# Minibinder design against a Rhizobiaceae mobilization protein

The target was a mobilization protein from Rhizobiaceae, or possibly one domain of it.

Target sequence: MADHRKPAPPEPGPKAGQAEAAAALKQARINHAQRKLEDRRNVLLGQFFAEHVARNPKLKGYVEKHVFSFHTRQRDREFLRTWLDQLDEKTPR

Starting binder: SSSLSMKLLYKILKSMVKRYADEGNPAAKTLLKLLEKAENGDLSPKTREELSKAFEKFFAFLEKENQ

Predicted complex (target, then binder):
Amino acid sequence: MADHRKPAPPEPGPKAGQAEAAAALKQARINHAQRKLEDRRNVLLGQFFAEHVARNPKLKGYVEKHVFSFHTRQRDREFLRTWLDQLDEKTPR
Amino acid sequence: SSSLSMKLLYKILKSMVKRYADEGNPAAKTLLKLLEKAENGDLSPKTREELSKAFEKFFAFLEKENQ
Repeated sequence: MADHRKPAPPEPGPKAGQAEAAAALKQARINHAQRKLEDRRNVLLGQFFAEHVARNPKLKGYVEKHVFSFHTRQRDREFLRTWLDQLDEKTPR
Repeated sequence: SSSLSMKLLYKILKSMVKRYADEGNPAAKTLLKLLEKAENGDLSPKTREELSKAFEKFFAFLEKENQ
């Protein structure tokens, strides 16, 4: 077990170095929060699209027809096929 | 379906829409603008309704273009 002990207290640094470190930490917290917000919105948009396709058999047909025939990478095709198969299993009519 | 899978689904969808918009597809351009609006935080009921219509219009346009 590599991490079962707390580290020693940090050394006092130069005043300029402490201010620089504090500013960097604040900016990292801001960047992290922005990234989490963007990821959450992308997840919600993906869920919104998936729910739309699940409720609309005509839209599902369009997606199946055009996404698989559009020059889609093999990896993306396999993902989309799996998603569409799971959608049929979970969505009541 | 996990949060990671839904994020990936969205990124694939957006990449496809952007490719068609760059090639001049007007339905794709409209849909792309709405997707970017939603990405910036506007997921109001009005925006969701517009997104629904734009999704259907874009895929229906692709079907007609292939005829």

None of these binders was made or assayed; all structures and binding effects were computed.

## Around the target's His66 and Phe70

Step 1 made K7H and R19I in the binder's first helix. Lys7 had lain against the target's Asp39 and Asn42, forming a salt bridge with the aspartate, and Arg19 had rested on the target's Phe70. The binder's predicted grip loosened, and the starting design remained the baseline. The variant could not be placed reliably. Histidine is shorter than lysine and mostly uncharged, so losing the salt bridge was one plausible cause.

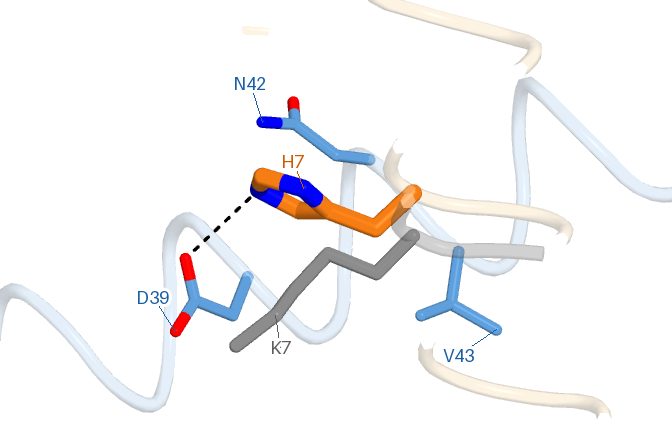
K7H beside the target's Asp39, Asn42 and Val43, with the old side chain gray, the new one orange and target residues blue. Each close-up shows one of several predicted models, with close polar atoms joined by dashes; the text counts only contacts that most of the models share.

Step 2 paired R19K with L62F in helix 3, replacing residues that had touched the target's Phe70 and His66, respectively. Following these changes, the complex showed about the same predicted binding, and neither was kept. Lys19 still met Phe70, and Phe62 added the target's Tyr62 to its His66 contact. Losses elsewhere, including the salt bridge from binder Glu63 to target Lys65, may have offset that gain.

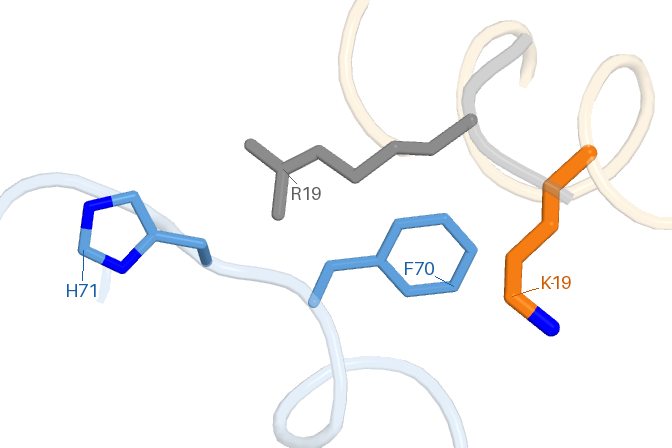
R19K beside the target's Phe70 and His71.

Step 3 combined M16L in helix 1 with A38R in helix 2. Met16 had contacted the target's Val67 and Phe70, and Ala38 its Leu45. The pair was predicted to hurt binding and was dropped. Leu16 traded Val67 for the target's His66, while Arg38 kept Leu45 and added a backbone hydrogen bond to the target's Arg41. Helix 3 lost interactions with the target's His52, Val63 and Lys65, suggesting that the binder sat less well overall.

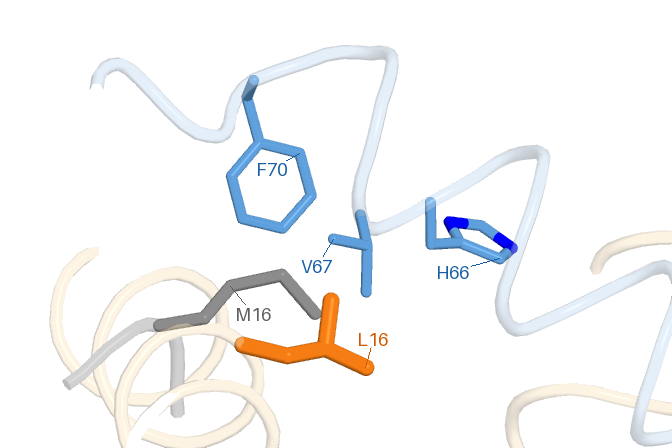
M16L beside the target's His66, Val67 and Phe70.

Step 4 introduced L13R in helix 1 and L43H in the loop before helix 3. These leucines had touched the target's Phe49 and Leu44, respectively. With both changes in place, the target was predicted to be engaged far worse than by the baseline. No dependable arrangement of the complex emerged. Placing charged or polar groups against hydrophobic residues was probably costly, though either change could have been responsible.

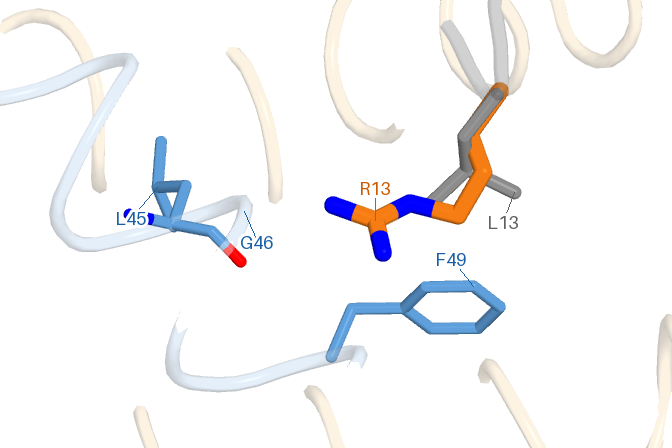
L13R, laid onto the earlier design's pose, near the target's Leu45, Gly46 and Phe49.

Step 5 made R48F and E63K in helix 3. Arg48 had leaned on the target's Phe48, while Glu63 had touched the target's Tyr62, paired with its Lys65 and made a backbone hydrogen bond to its His66. The model suggested that affinity was lower than before. The new phenylalanine kept the old contact, but Lys63 retained only Tyr62, and nearby hydrogen bonds rearranged. Reversing the charge next to the target's Lys65 seemed the likelier cause.

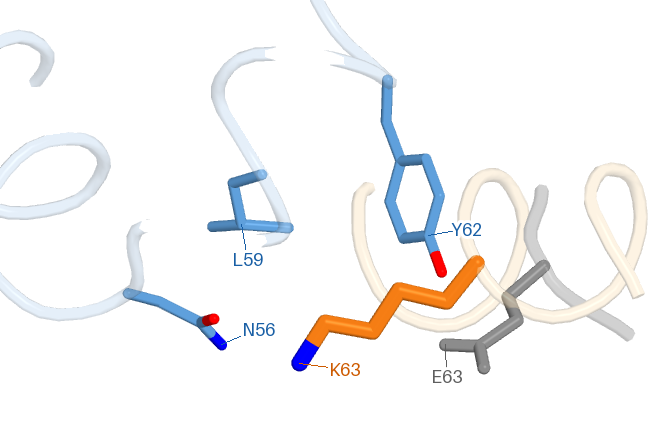
E63K, with the old binder laid onto the new pose, near the target's Asn56, Leu59 and Tyr62.

## Along the target's Arg41 to Ala50 stretch

Step 6 altered helix 1 with M6V and Y20L. Met6 had stretched across the target's Val43, Gly46 and Gln47, and Tyr20 had met its Phe70. The modelled grip on the target weakened. The binder's position was too uncertain for contacts to explain the loss or assign it to either change.

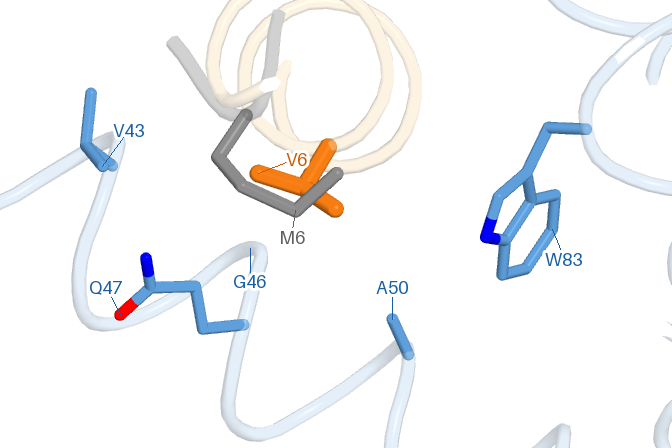
M6V among the target's Val43, Gly46, Gln47, Ala50 and Trp83.

Step 7 tried M6P with R19K, again replacing the binder residues over the target's Gly46 and Phe70. Following these changes, computed binding was essentially unchanged, and the baseline stood. Pro6 and Lys19 kept their predecessors' partners. Binder Leu4 gained the target's Trp83 and Gln86, while binder Ser3 lost its packing and Asn66 its hydrogen bond. Proline may have been tolerated because it disrupts a helix less near its start.

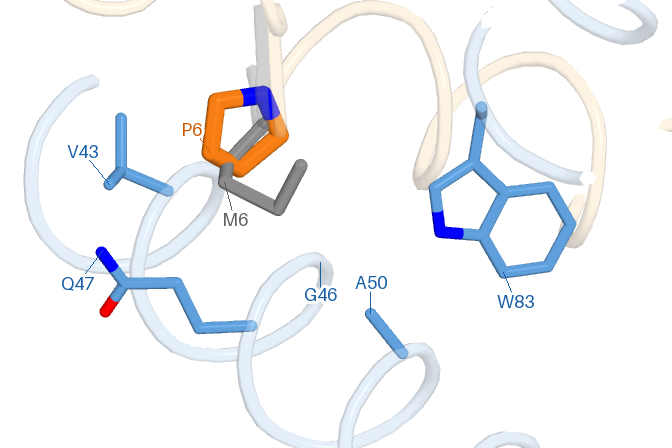
M6P among the target's Val43, Gly46, Gln47, Ala50 and Trp83.

Step 8 joined M6K to Y10N. Met6 had covered the surface around the target's Gly46, and Tyr10, a turn along helix 1, had lain against its Asn42 and Leu45. The changes were predicted to hurt binding severely. The model found no convincing placement, perhaps because a charged residue and a short polar one could not replace the broad nonpolar surface removed.

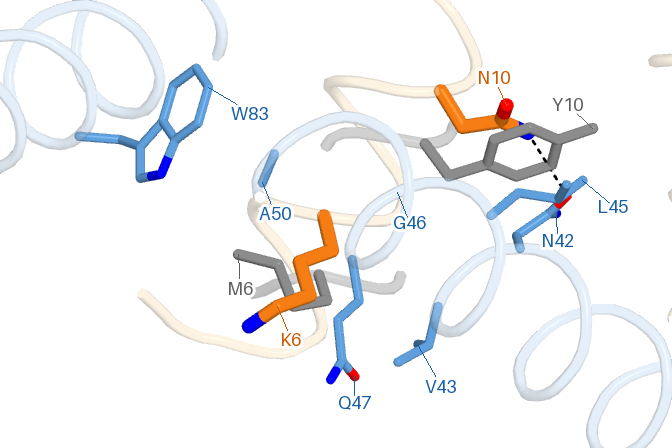
M6K and Y10N near the target's Asn42, Val43, Leu45, Gly46 and Gln47.

Step 9 made S3Y and L9Q in helix 1. Ser3 had touched the target's Val43, and Leu9 had sat among its Phe49, Ala50, Phe79 and Trp83. With these in place, predicted engagement fell far below that of the baseline. New contacts could not be assigned. Burying glutamine's amide in a largely aromatic pocket was a likely penalty, although the bulk of Tyr3 may also have mattered.

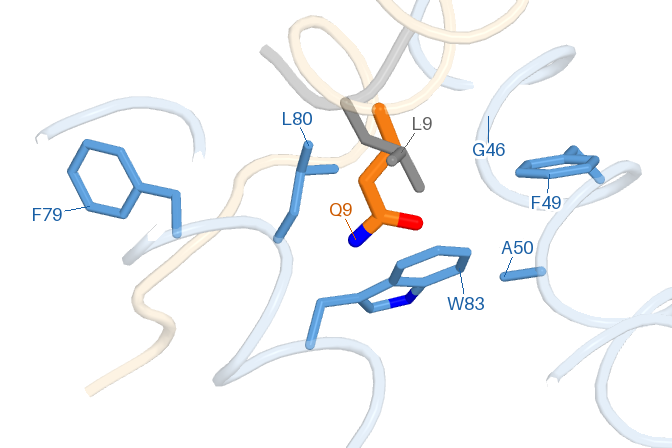
L9Q among the target's Phe49, Ala50, Phe79 and Trp83.

Step 10 combined Y10R with E39D in helix 2. Tyr10 had contacted the target's Asn42 and Leu45, and Glu39 had made a backbone hydrogen bond to its Arg41. The model suggested that affinity was much lower than before, and it gave no trustworthy structure. As in step 8, binder position 10 had lost its ring, hinting that the target's Leu45 needed a hydrophobic partner.

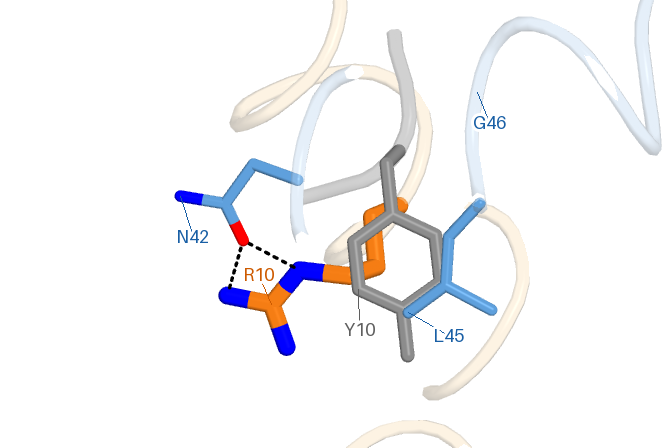
Y10R beside the target's Asn42, Leu45 and Gly46.

Step 11 altered the binder with Y20A and A38T, at residues that had rested on the target's Phe70 and Leu45, respectively. Its predicted grip stayed about as it was, and neither change was adopted. Ala20 had no consistent partner, Thr38 exchanged Leu45 for a backbone hydrogen bond to the target's Arg41, and contacts along helix 1 shifted. The ring of Tyr20 appeared dispensable, at least in this pairing.

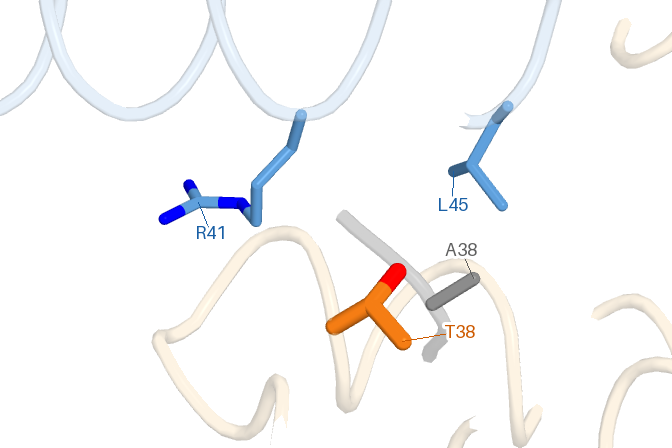
A38T beside the target's Arg41 and Leu45.

Step 12 made Y10K and E63W. Tyr10 had covered the target's Asn42 and Leu45, and Glu63 had engaged its Tyr62, Lys65 and His66. Following these changes, the complex showed greatly impaired binding in the prediction. Its geometry was left uncertain. The variant lacked both the ring at position 10 and the negative charge at 63, and either absence could have contributed.

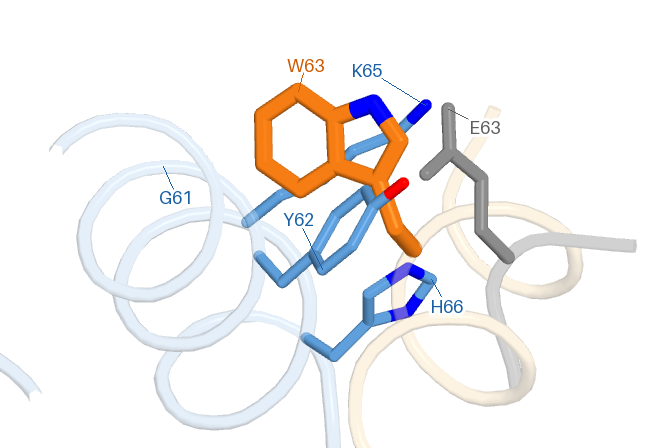
E63W, laid onto the earlier design's pose, near the target's Tyr62, Lys65 and His66.

## Around the target's Phe48 and Phe49

Step 13 introduced R48Y and F55Y in helix 3. Arg48 had touched the target's Phe48, and Phe55 its Phe48 and Phe49. The changes were predicted to help binding, and both entered the baseline. Tyr48 stayed on Phe48, while Tyr55 met Phe49 and the target's His52, which lost its hydrogen bond to binder Ser52. Aromatic packing at position 48 may have suited this surface, but the two tyrosines' contributions could not be separated.

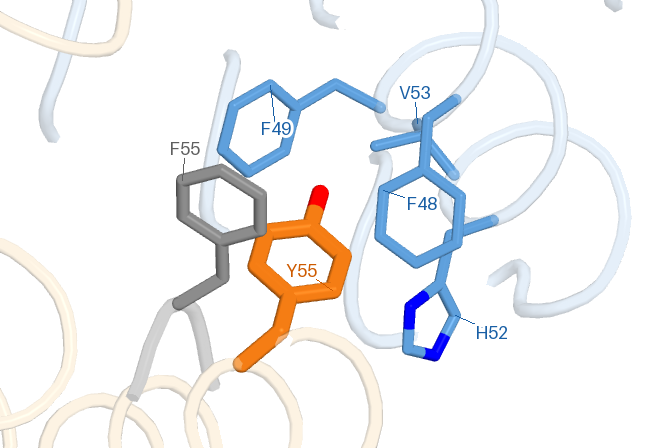
F55Y beside the target's Phe48, Phe49, His52 and Val53.

Step 14 tried L43K and Y55H. In the new baseline, loop residue Leu43 had lain against the target's Arg41 and Leu45, and Tyr55 against its Phe49 and His52. With the pair in place, the target was predicted to be engaged far more weakly. Lys43 only grazed Arg41, and His55 sat against the target's Phe48 and Phe49. Lost loop packing, repulsion from Arg41 and a polar ring on a hydrophobic patch were all plausible costs.

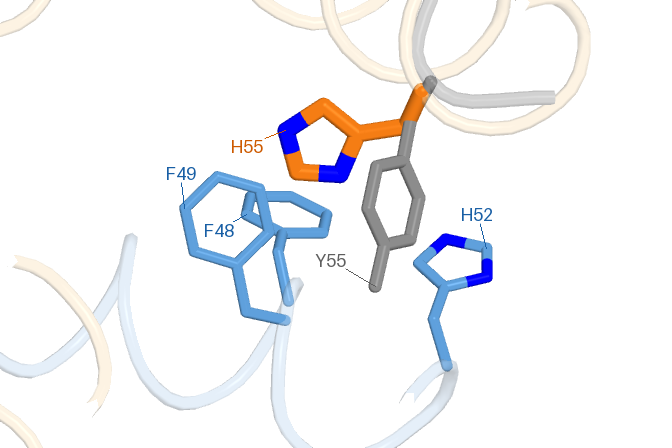
Y55H, with the old binder laid onto the new pose, beside the target's Phe48, Phe49 and His52.

Step 15 combined Y10F, E39Q and Y55I. Tyr10 had touched the target's Asn42 and Leu45, Glu39 its Arg41, and Tyr55 its Phe49 and His52. The model suggested that affinity was higher than before, and all three were carried forward. Phe10 kept both partners, so the hydroxyl seemed unnecessary. Gln39 retained the backbone hydrogen bond to Arg41 and added a hydrogen bond to Asn42, while Ile55 contacted the target's Phe49 and Leu59. The extra bond and the more hydrophobic packing may both have helped.

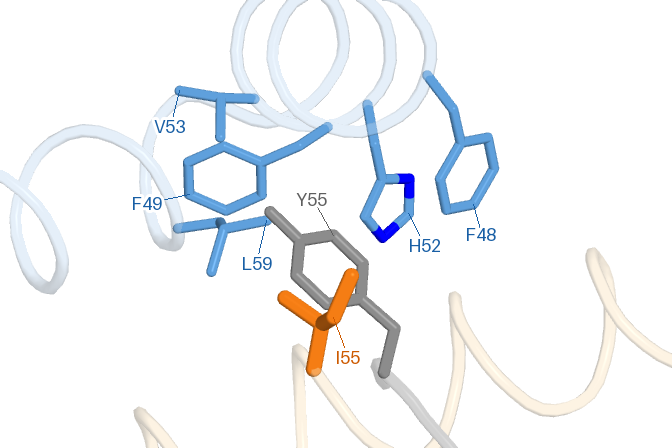
Y55I among the target's Phe48, Phe49, His52, Val53 and Leu59.

Step 16 enlarged two binder residues with L9F and A38V. Leu9 had occupied the pocket formed by the target's Phe49, Ala50, Phe79 and Trp83, and Ala38 had abutted its Leu45. The predicted grip loosened sharply, with no reliable fit between the proteins. Both replacements were hydrophobic, which pointed to crowding. Position 38 had accepted threonine, similar in shape to valine, making Phe9 the stronger but unproven suspect.

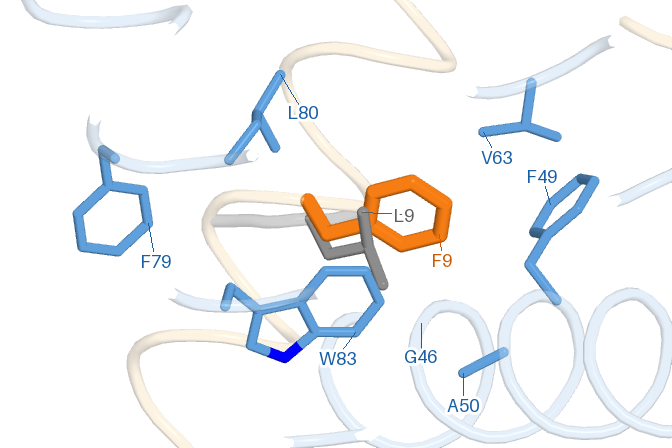
L9F among the target's Phe49, Ala50, Phe79, Leu80 and Trp83.

## Helix 1 near the target's Val67 and His71

Step 17 made I12M in helix 1 and N40R in helix 2. Ile12 had contacted the target's Asp76, Phe79 and Leu80, while Asn40 had only brushed its Arg41. Following these changes, the complex showed improved predicted binding, and the variant became the baseline. Met12 kept those partners and reached the target's loop residue His71, adding packing and a backbone hydrogen bond. Arg40 formed a backbone hydrogen bond to Arg41. Methionine's longer, flexible chain may have fitted better, though either change could have supplied the gain.

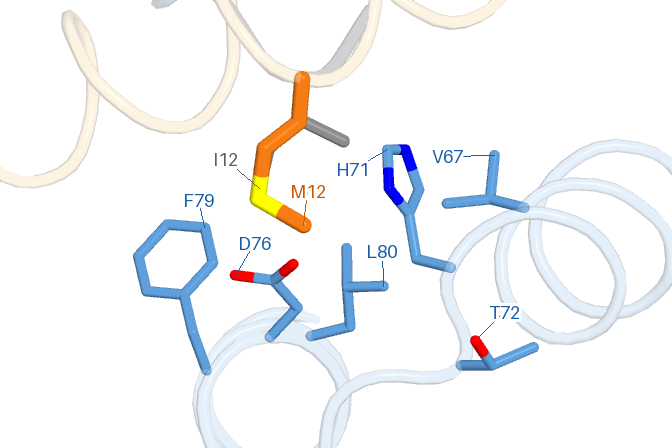
I12M among the target's His71, Asp76, Phe79 and Leu80.

Step 18 trimmed helix 1 with K7A and M16A. Lys7 had touched the target's Asn42 and paired with its Asp39, and Met16 had by then spanned its His66, Val67 and Phe70. The changes hurt computed binding and were discarded. Ala7 touched the target's Asn42 and Val43 without a salt bridge, and Ala16 no longer reached His66. Binder Ile55 also lost the target's Leu59, and binder Phe59 its Phe49, so the cost probably extended to helix 3.

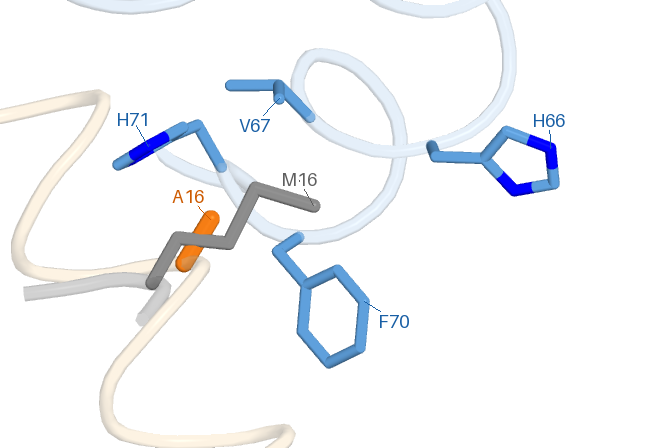
M16A beside the target's His66, Val67, Phe70 and His71.

Step 19 paired M16A with S52A in helix 3. Met16 had the same partners as before, and Ser52 had lain against the target's His52 with a backbone hydrogen bond. With both alanines in place, predicted engagement was worse than the baseline's. Ala52 touched His52 without that bond, Ala16 again fell short of the target's His66, and binder Ile55 and Phe59 lost the same contacts as in step 18. The repetition suggested that Met16 helped seat helix 3, although it was never changed alone.

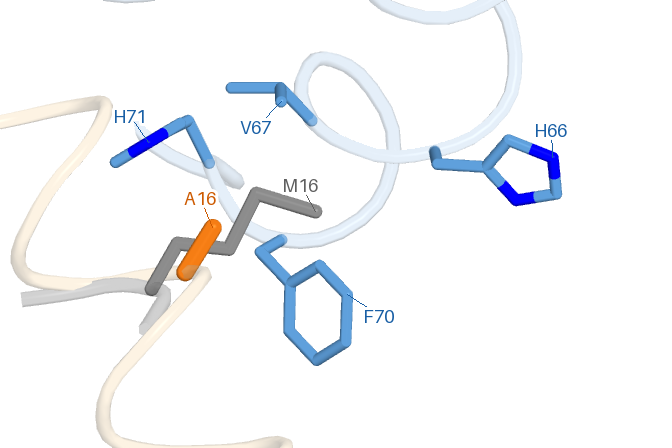
M16A near the target's His66, Val67, Phe70 and His71.

## The whole interface

The best design came from step 17 and was predicted to bind far better than the start. It carried Y10F, I12M, E39Q, N40R, R48Y and F55I.

Final binder: SSSLSMKLLFKMLKSMVKRYADEGNPAAKTLLKLLEKAQRGDLSPKTYEELSKAIEKFFAFLEKENQ

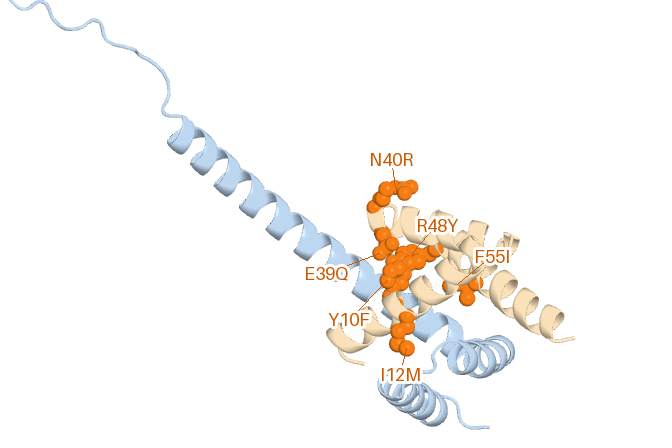
The final complex, with the target pale blue, the binder pale orange and side chains that differ from the start as orange spheres.

The predictions favored a hydrophobic face on helices 1 and 3, edged with polar contacts. Because changes always came in groups, the preference at each position remained an inference.

On helix 1, they favored leucine at 9 in the pocket by the target's Phe79 and Trp83, an aromatic ring at 10 over its Leu45, and leucine at 13 on its Phe49. Methionines at 12 and 16 suited the surface around the target's Phe70 and His71. Further along the binder, the favored set was Leu43 on the target's Leu45, Tyr48 on its Phe48, and Ile55 against its Phe49 and Leu59. Binder Phe59 made broad contacts but was never varied.

At the edges, the predictions favored keeping binder Lys7 opposite target Asp39 and binder Glu63 opposite target Lys65, with binder Gln39 and Arg40 hydrogen bonding around target Arg41 and Asn42. Binder positions 6, 19, 20, 38 and 62 tolerated some substitutions. The changes to avoid were charged or strongly polar side chains at 9, 10, 13, 43 and 55, extra bulk at 9, a shorter side chain at 16, and removal of the salt-bridging charges at 7 and 63.